The target was the addiction module toxin RelE from the Patescibacteria group.

Target sequence (residues cited without a prefix): MKVILTKHAEEKLKRKDIKKFKITKRKLRKFLENPRSRSKTKYGNFAVVDQIDQEHDVRIIYDIIEVGIKVITFHIARKQRYK

Starting antibody Fv (heavy chain H: and light chain L:, each numbered sequentially): VH: QVQLQQSGADLVRPGASVKLSCTASGFIFSLSPMHWVKQRPEQGLEWIGRIIPVFGDTKYAPKFQDKATLTADTSSNTAYLQLSSLTSEDTAVYYCGRIGYDGSWGQGTTLTVSS VL: DIVMTQSQKLMSTSVGDRVSITCKASQIVNTNLAWYQQKPGQSPKPLIYLASKRQTGVPDRFTGSGSGTDFTLTINNVQSDDLADYFCLQYKEYPYTFGAGTKLELK

In silico complex, binder last:
Amino acid sequence: MKVILTKHAEEKLKRKDIKKFKITKRKLRKFLENPRSRSKTKYGNFAVVDQIDQEHDVRIIYDIIEVGIKVITFHIARKQRYK
Amino acid sequence: QVQLQQSGADLVRPGASVKLSCTASGFIFSLSPMHWVKQRPEQGLEWIGRIIPVFGDTKYAPKFQDKATLTADTSSNTAYLQLSSLTSEDTAVYYCGRIGYDGSWGQGTTLTVSS
Amino acid sequence: DIVMTQSQKLMSTSVGDRVSITCKASQIVNTNLAWYQQKPGQSPKPLIYLASKRQTGVPDRFTGSGSGTDFTLTINNVQSDDLADYFCLQYKEYPYTFGAGTKLELK
């Protein structure tokens, strides 16, 4: 399974407040394959939610396209902010 | 090694329904768009629709909207194409397949609709 | 619906030749274009995706080019095993649509 990031998502991975979570394409792939929960968004794309560390969850927004999975963006928040 | 194994040839009468199957291995089935295509000698290749198995999310070509129903069973890695109210126009070879990276197609299922 | 036109229905060639098979879209499809090879009695074999990227195991004598509306599959050093029908597919917009095909045969 190919994981492709938008330019926005790639740049977000480089932010200081994000780097501490050590999010890699391999880690994103694992979250996408076996998340705590999956959903459709109101914009017609998809979301997964999983725990990224003891205090935080990650919500990944993505499209499923013919060449793989396109990660549009992600959000990190304290636990139980996302379902 | 990606494999798509389709159900065997079928001979059915007009007005009946049929359910064709496509069993997948060698890739993550639940997250892979699964496509169905119809081939007749004079009409070439026609895209029927696709399903995203984990959500059961479907898209259909308009001409197949009232003819075809796509489903998937992620526990058995199997996609299904159901065709209803069969006529002679439904006589064709039907393929399941993947488009894009590491694309692959099943061996095809010949459906014959005859009285 | 996006109409995919393969203006060459039949092309005659010789082993060792270079052939170019064209495909034209009625609307912009960016690079969401695939090429397939089909031999009699067989299922379509994927060759190219994203207009120019070879599928695993496809010889490098097959090259895809183009973007937008005009696309070309080039076969360098044609082999007898390359004699087949060739179809393009756009997967930019639903419904996905195929070209009618180009048959490649030996002179």

All structures and changes in binding described here came from a prediction model and its score for the interface, not from laboratory measurements.

## Variant 1: L:Y49F

The framework swap L:Y49F was predicted to be advantageous. Both rings rested against V67, in a target loop, so the contacts do not explain the gain, though losing a hydroxyl may suit this nonpolar neighbor. The variant became the template, the best design so far and the basis for further swaps.

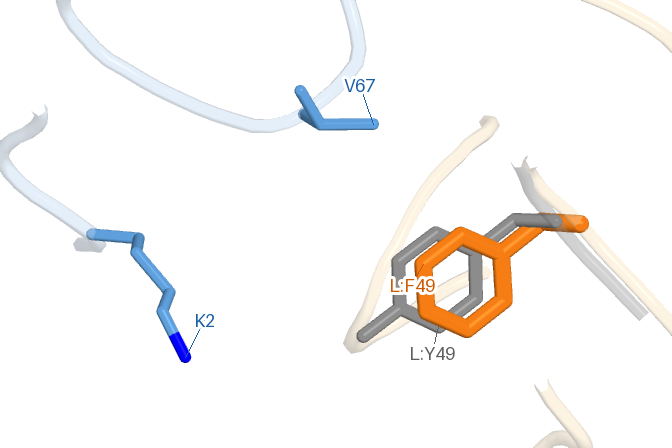
L:Y49F beside K2 and V67, with the old side chain gray, the new one orange and target residues blue. Dashes in these pictures mark polar contacts in a single prediction; the description keeps to bonds found in a majority of the models.

## Variant 2: H:V54Q

H:V54Q, in CDR-H2, was superior by the score and was carried forward. Valine had touched R38, whereas glutamine lay against F46 and hydrogen-bonded to Y62; H:L31 also gained contact with I64. The longer side chain probably helped by bringing an amide within reach of the tyrosine.

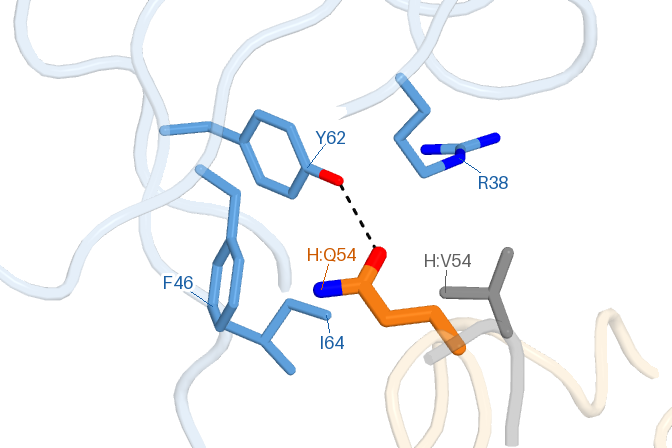
H:V54Q with R38, F46, Y62 and I64.

## Variant 3: H:I28T

In CDR-H1, H:I28T was predicted to be damaging. Isoleucine had leaned on E33 in a target helix, but the smaller threonine only grazed it, and H:L31 lost I64. Even beside a charged residue, nonpolar bulk seemed useful.

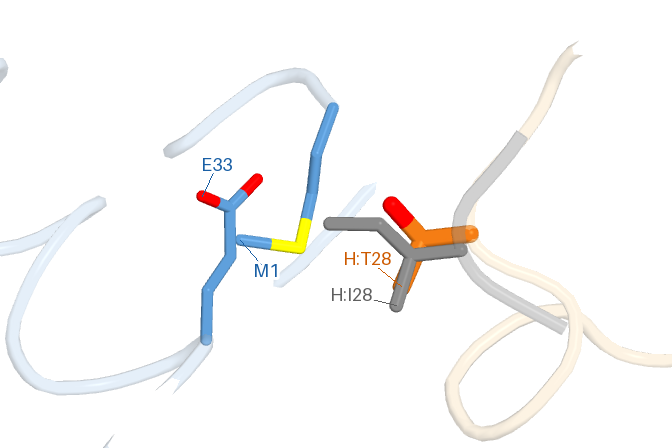
H:I28T with M1 and E33.

## Variant 4: H:I99K

The CDR-H3 swap H:I99K was far inferior by the score. Isoleucine had packed against E66, and lysine might have been expected to pair with that acid, yet the model could not place the complex reliably. A long, charged side chain may not fit among the residues already surrounding E66.

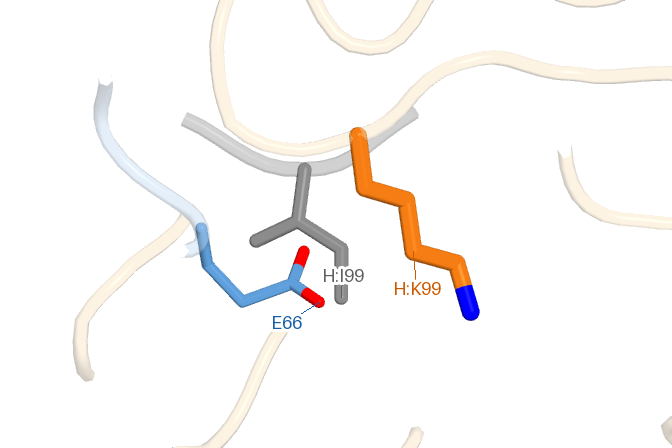
H:I99K with E66.

## Variant 5: H:L31W/L:Y91H

Together, H:L31W/L:Y91H were predicted to be severely damaging. In CDR-H1, leucine had touched M1 and I64, while tryptophan spread over M1, L32, E33, R38 and I69. In CDR-L3, histidine kept tyrosine's contact with E66. Although H:I52 and H:D57 gained F46, H:I28 lost E33 and H:Q54 lost its bond to Y62. The bulky indole may have displaced better interactions, but neither swap was tested alone.

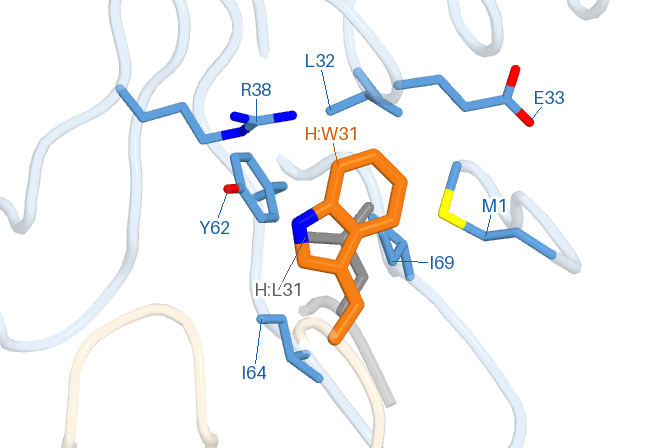
H:L31W with nearby target residues, including M1, L32, E33, R38 and I69.

## Variant 6: H:H35R/H:F55K

The score placed H:H35R/H:F55K far below the template. H:H35, in CDR-H1, had hydrogen-bonded to E66, and H:F55, in CDR-H2, had covered the strand residues R38, S39, K40 and F46. No dependable binding geometry emerged for the variant. Arginine may have crowded E66, or lysine may have been repelled by R38 and K40.

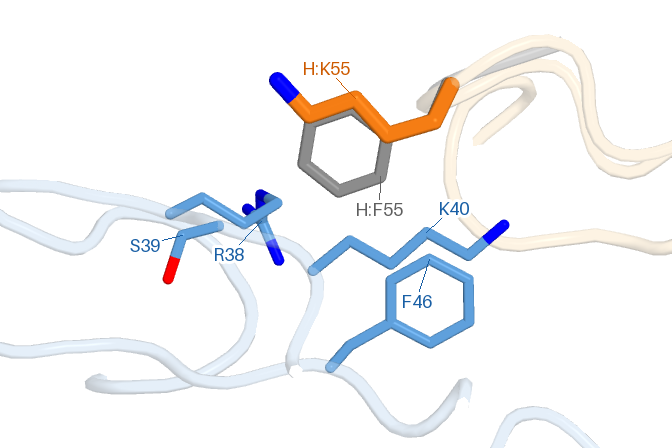
H:F55K with R38, S39, K40 and F46.

## Variant 7: L:L50I

L:L50I, in CDR-L2, was predicted to be tolerated, with no clear gain, so the template kept leucine. Both isomers met V67, suggesting that this nonpolar contact was insensitive to where the side chain branched.

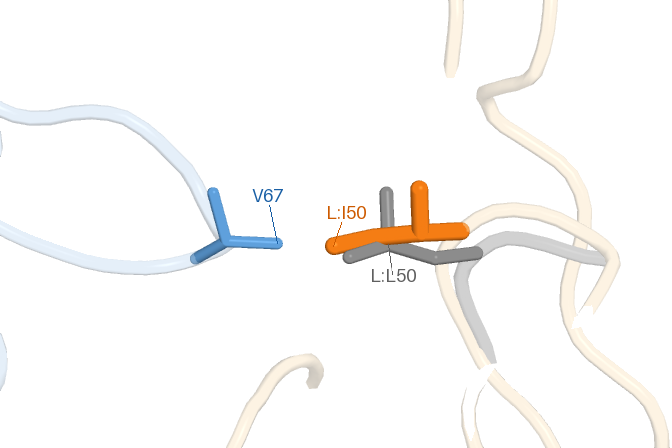
L:L50I with V67.

## Variant 8: H:P33I/H:Y101W

H:P33I/H:Y101W was predicted to be advantageous, and both swaps entered the template. In CDR-H1, isoleucine retained proline's contacts with I64 and E66 and added I65, plausibly fitting more fully against the nonpolar strand. In CDR-H3, tryptophan touched K2 and V67, as tyrosine had in the preceding template. H:L31 lost I64. This comparison alone could not apportion the gain.

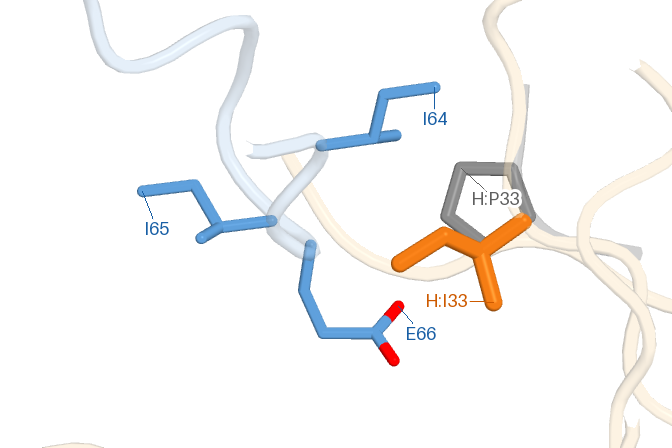
H:P33I with I64, I65 and E66.

## Variant 9: L:Y91L/L:Y96W

The CDR-L3 pair L:Y91L/L:Y96W proved far inferior by the score. Both tyrosines had flanked E66. Leucine made no lasting target contact, and tryptophan stayed against E66 without the hydrogen bond of L:Y96. H:L31 gained I69, but H:I99 lost E66, H:W101 lost K2 and L:F49 lost V67. Disturbing the two rings apparently loosened the grip on the whole loop.

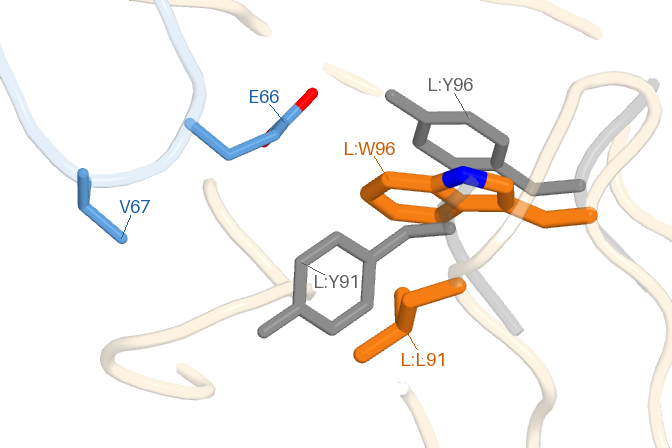
L:Y91L/L:Y96W with E66 and V67.

## Variant 10: H:Q54D/H:F55R

For H:Q54D/H:F55R, the prediction was severe damage. Glutamine, which in this template touched R38 and bonded to Y62, gave way to an aspartate that formed a salt bridge with R38. Arginine bonded to the R38 backbone and kept S39 and F46, but lacked phenylalanine's packing against R38 and K40. The new polar interactions seemingly could not repay the loss of the ring and the Y62 bond.

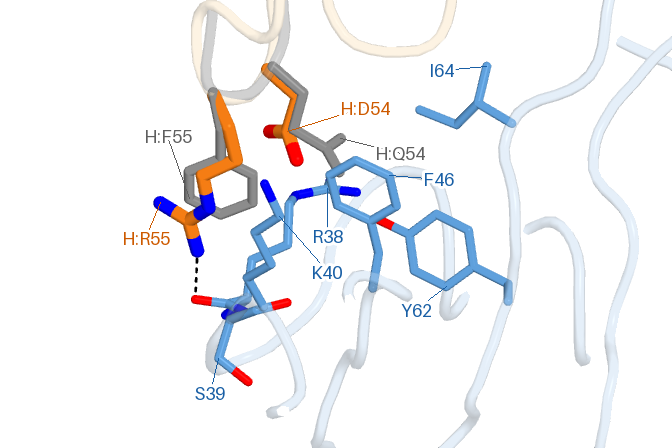
H:Q54D/H:F55R with target residues including R38, S39, K40, F46 and Y62.

## Variant 11: H:Q54L/H:D57N

H:Q54L/H:D57N, both in CDR-H2, was predicted to be tolerated but did not displace the template. Leucine lay against R38 and F46 without bonding to Y62. Asparagine merely brushed K40 and F46, giving up aspartate's salt bridge to K40. Either these polar links mattered little or leucine's packing offset their loss.

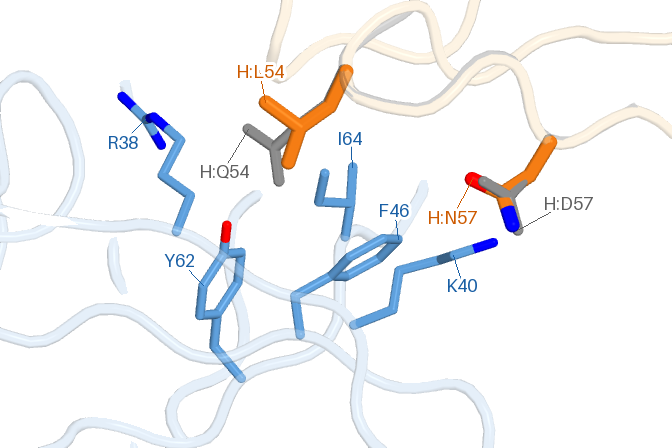
H:Q54L/H:D57N with R38, K40, F46, Y62 and I64.

## Variant 12: H:I28L

H:I28L was inferior by the score. Leucine still touched E33, and H:L31 even gained R38 and I64, so the contacts offer no explanation. With threonine also having fallen short, the position may need both the size and the shape of isoleucine.

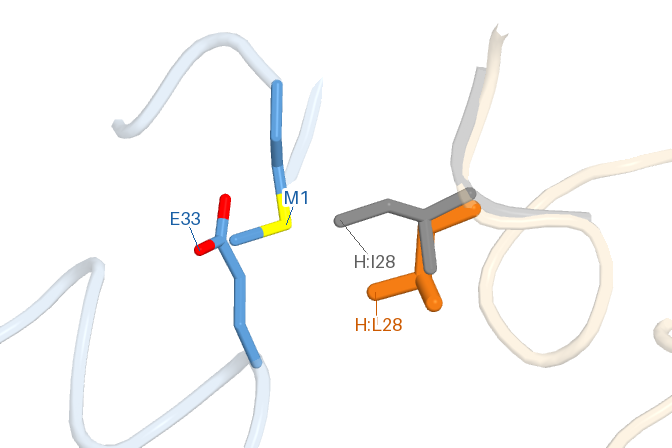
H:I28L with M1 and E33.

## Variant 13: H:W101Y

The reversion H:W101Y was predicted to be neutral, and tryptophan stayed. Either ring lay against K2 and V67. Because this variant retained H:I33 without the tryptophan, it pointed to H:P33I as the main source of the gain in variant 8.

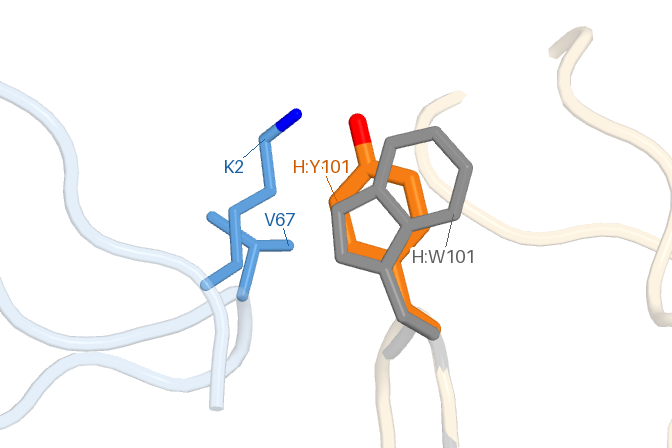
H:W101Y with K2 and V67.

## Variant 14: H:I52L

By the score, the CDR-H2 swap H:I52L was level with the template, and it was not kept. Isoleucine had by now only a marginal contact with I64, while leucine met F46 instead. Exchanging one nonpolar neighbor for another seemed to matter little.

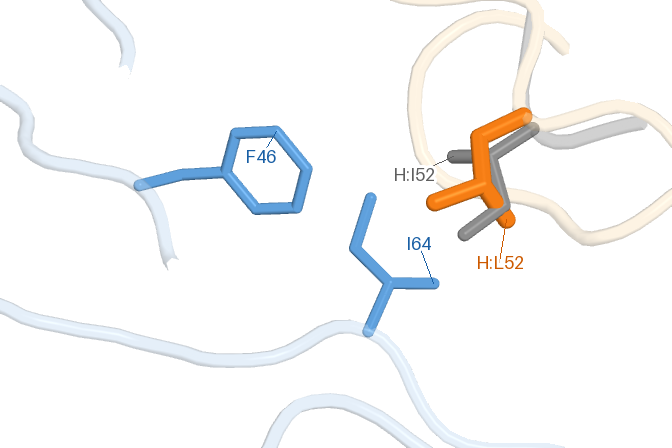
H:I52L with F46 and I64.

## Variant 15: H:W101E/L:Y96N

H:W101E/L:Y96N was predicted to be highly damaging. Glutamate scarcely reached K2, despite their opposite charges, and did not replace tryptophan's contact with V67. The short asparagine lost tyrosine's packing and hydrogen bond with E66, and L:F49 also lost V67. Removing two aromatic rings probably left this loop poorly enclosed, though their separate shares were unknown.

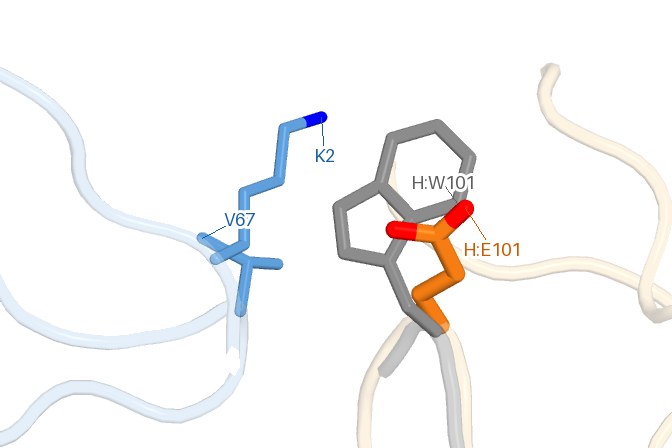
H:W101E with K2 and V67.

## Variant 16: H:I99G

H:I99G was inferior to the template by the score. Glycine left little of isoleucine's contact with E66. The backbone of H:G100 formed new hydrogen bonds to E66, including to its backbone, and H:L31 gained E33. However, H:W101 lost K2 and V67, and L:F49 lost V67. As with lysine, the result suggested that isoleucine helps seat the target loop.

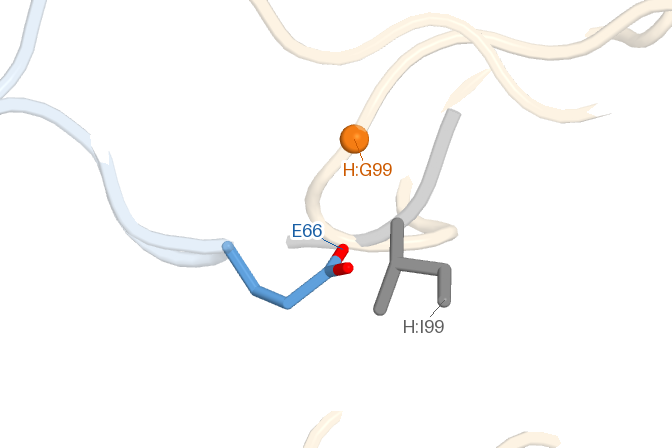
H:I99G with E66.

## Variant 17: H:Q54D/H:F55I

The pair H:Q54D/H:F55I was predicted to be severely damaging. Aspartate packed against R38 and formed a salt bridge with it, but lacked glutamine's bond to Y62. Isoleucine kept only F46 from the patch that phenylalanine had covered. Every replacement of H:F55 had fared badly, consistent with a need for its broad ring, but each came with another swap, and aspartate could have contributed here and in variant 10.

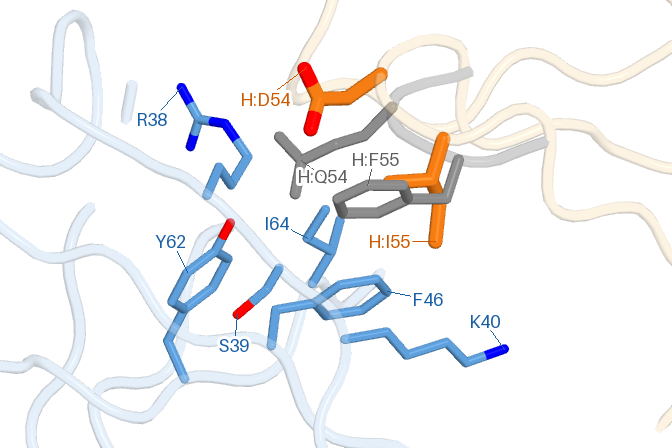
H:Q54D/H:F55I with target residues including R38, S39, K40, F46 and Y62.

## Variant 18: L:Y91F

L:Y91F was predicted to be tolerated, without enough change to be adopted. Phenylalanine lay against E66 just as tyrosine had, implying that the hydroxyl was dispensable at this position.

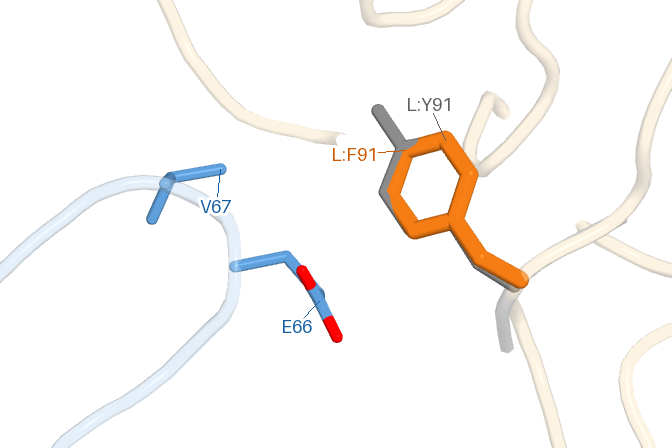
L:Y91F with E66 and V67.

## What the predictions favored

The best design was variant 8, carrying H:P33I/H:V54Q/H:Y101W/L:Y49F. It was far superior to the starting antibody by the score, and its interface was modelled with confidence.

Final sequence: VH: QVQLQQSGADLVRPGASVKLSCTASGFIFSLSIMHWVKQRPEQGLEWIGRIIPQFGDTKYAPKFQDKATLTADTSSNTAYLQLSSLTSEDTAVYYCGRIGWDGSWGQGTTLTVSS VL: DIVMTQSQKLMSTSVGDRVSITCKASQIVNTNLAWYQQKPGQSPKPLIFLASKRQTGVPDRFTGSGSGTDFTLTINNVQSDDLADYFCLQYKEYPYTFGAGTKLELK

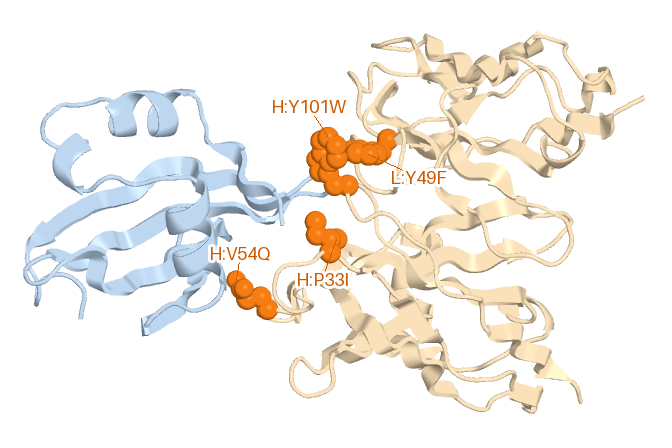
The final complex, with the target pale blue, the binder pale orange and side chains that differ from the start shown as orange spheres.

Around E66 and V67, the predictions favored enclosure by nonpolar and aromatic side chains. H:H35 and L:Y96 supplied hydrogen bonds to E66, flanked by isoleucine at H:99 and tyrosine or phenylalanine at L:91. V67 suited phenylalanine at L:49, leucine or isoleucine at L:50, and tryptophan or tyrosine at H:101. Isoleucine at H:33 extended the packing along I64 and I65.

Across R38, S39, K40 and F46, the favored arrangement had phenylalanine at H:55 and glutamine at H:54 reaching Y62. H:D57 paired with K40, although asparagine was tolerated alongside leucine at H:54. Toward E33 and M1, the best design retained isoleucine at H:28 and leucine at H:31.

The predictions argued against trading this packing for charge, even where an opposite charge lay nearby. They also disfavored shrinking H:I28 or H:I99 and, on the evidence of paired swaps only, enlarging H:L31 or replacing H:F55 or L:Y96.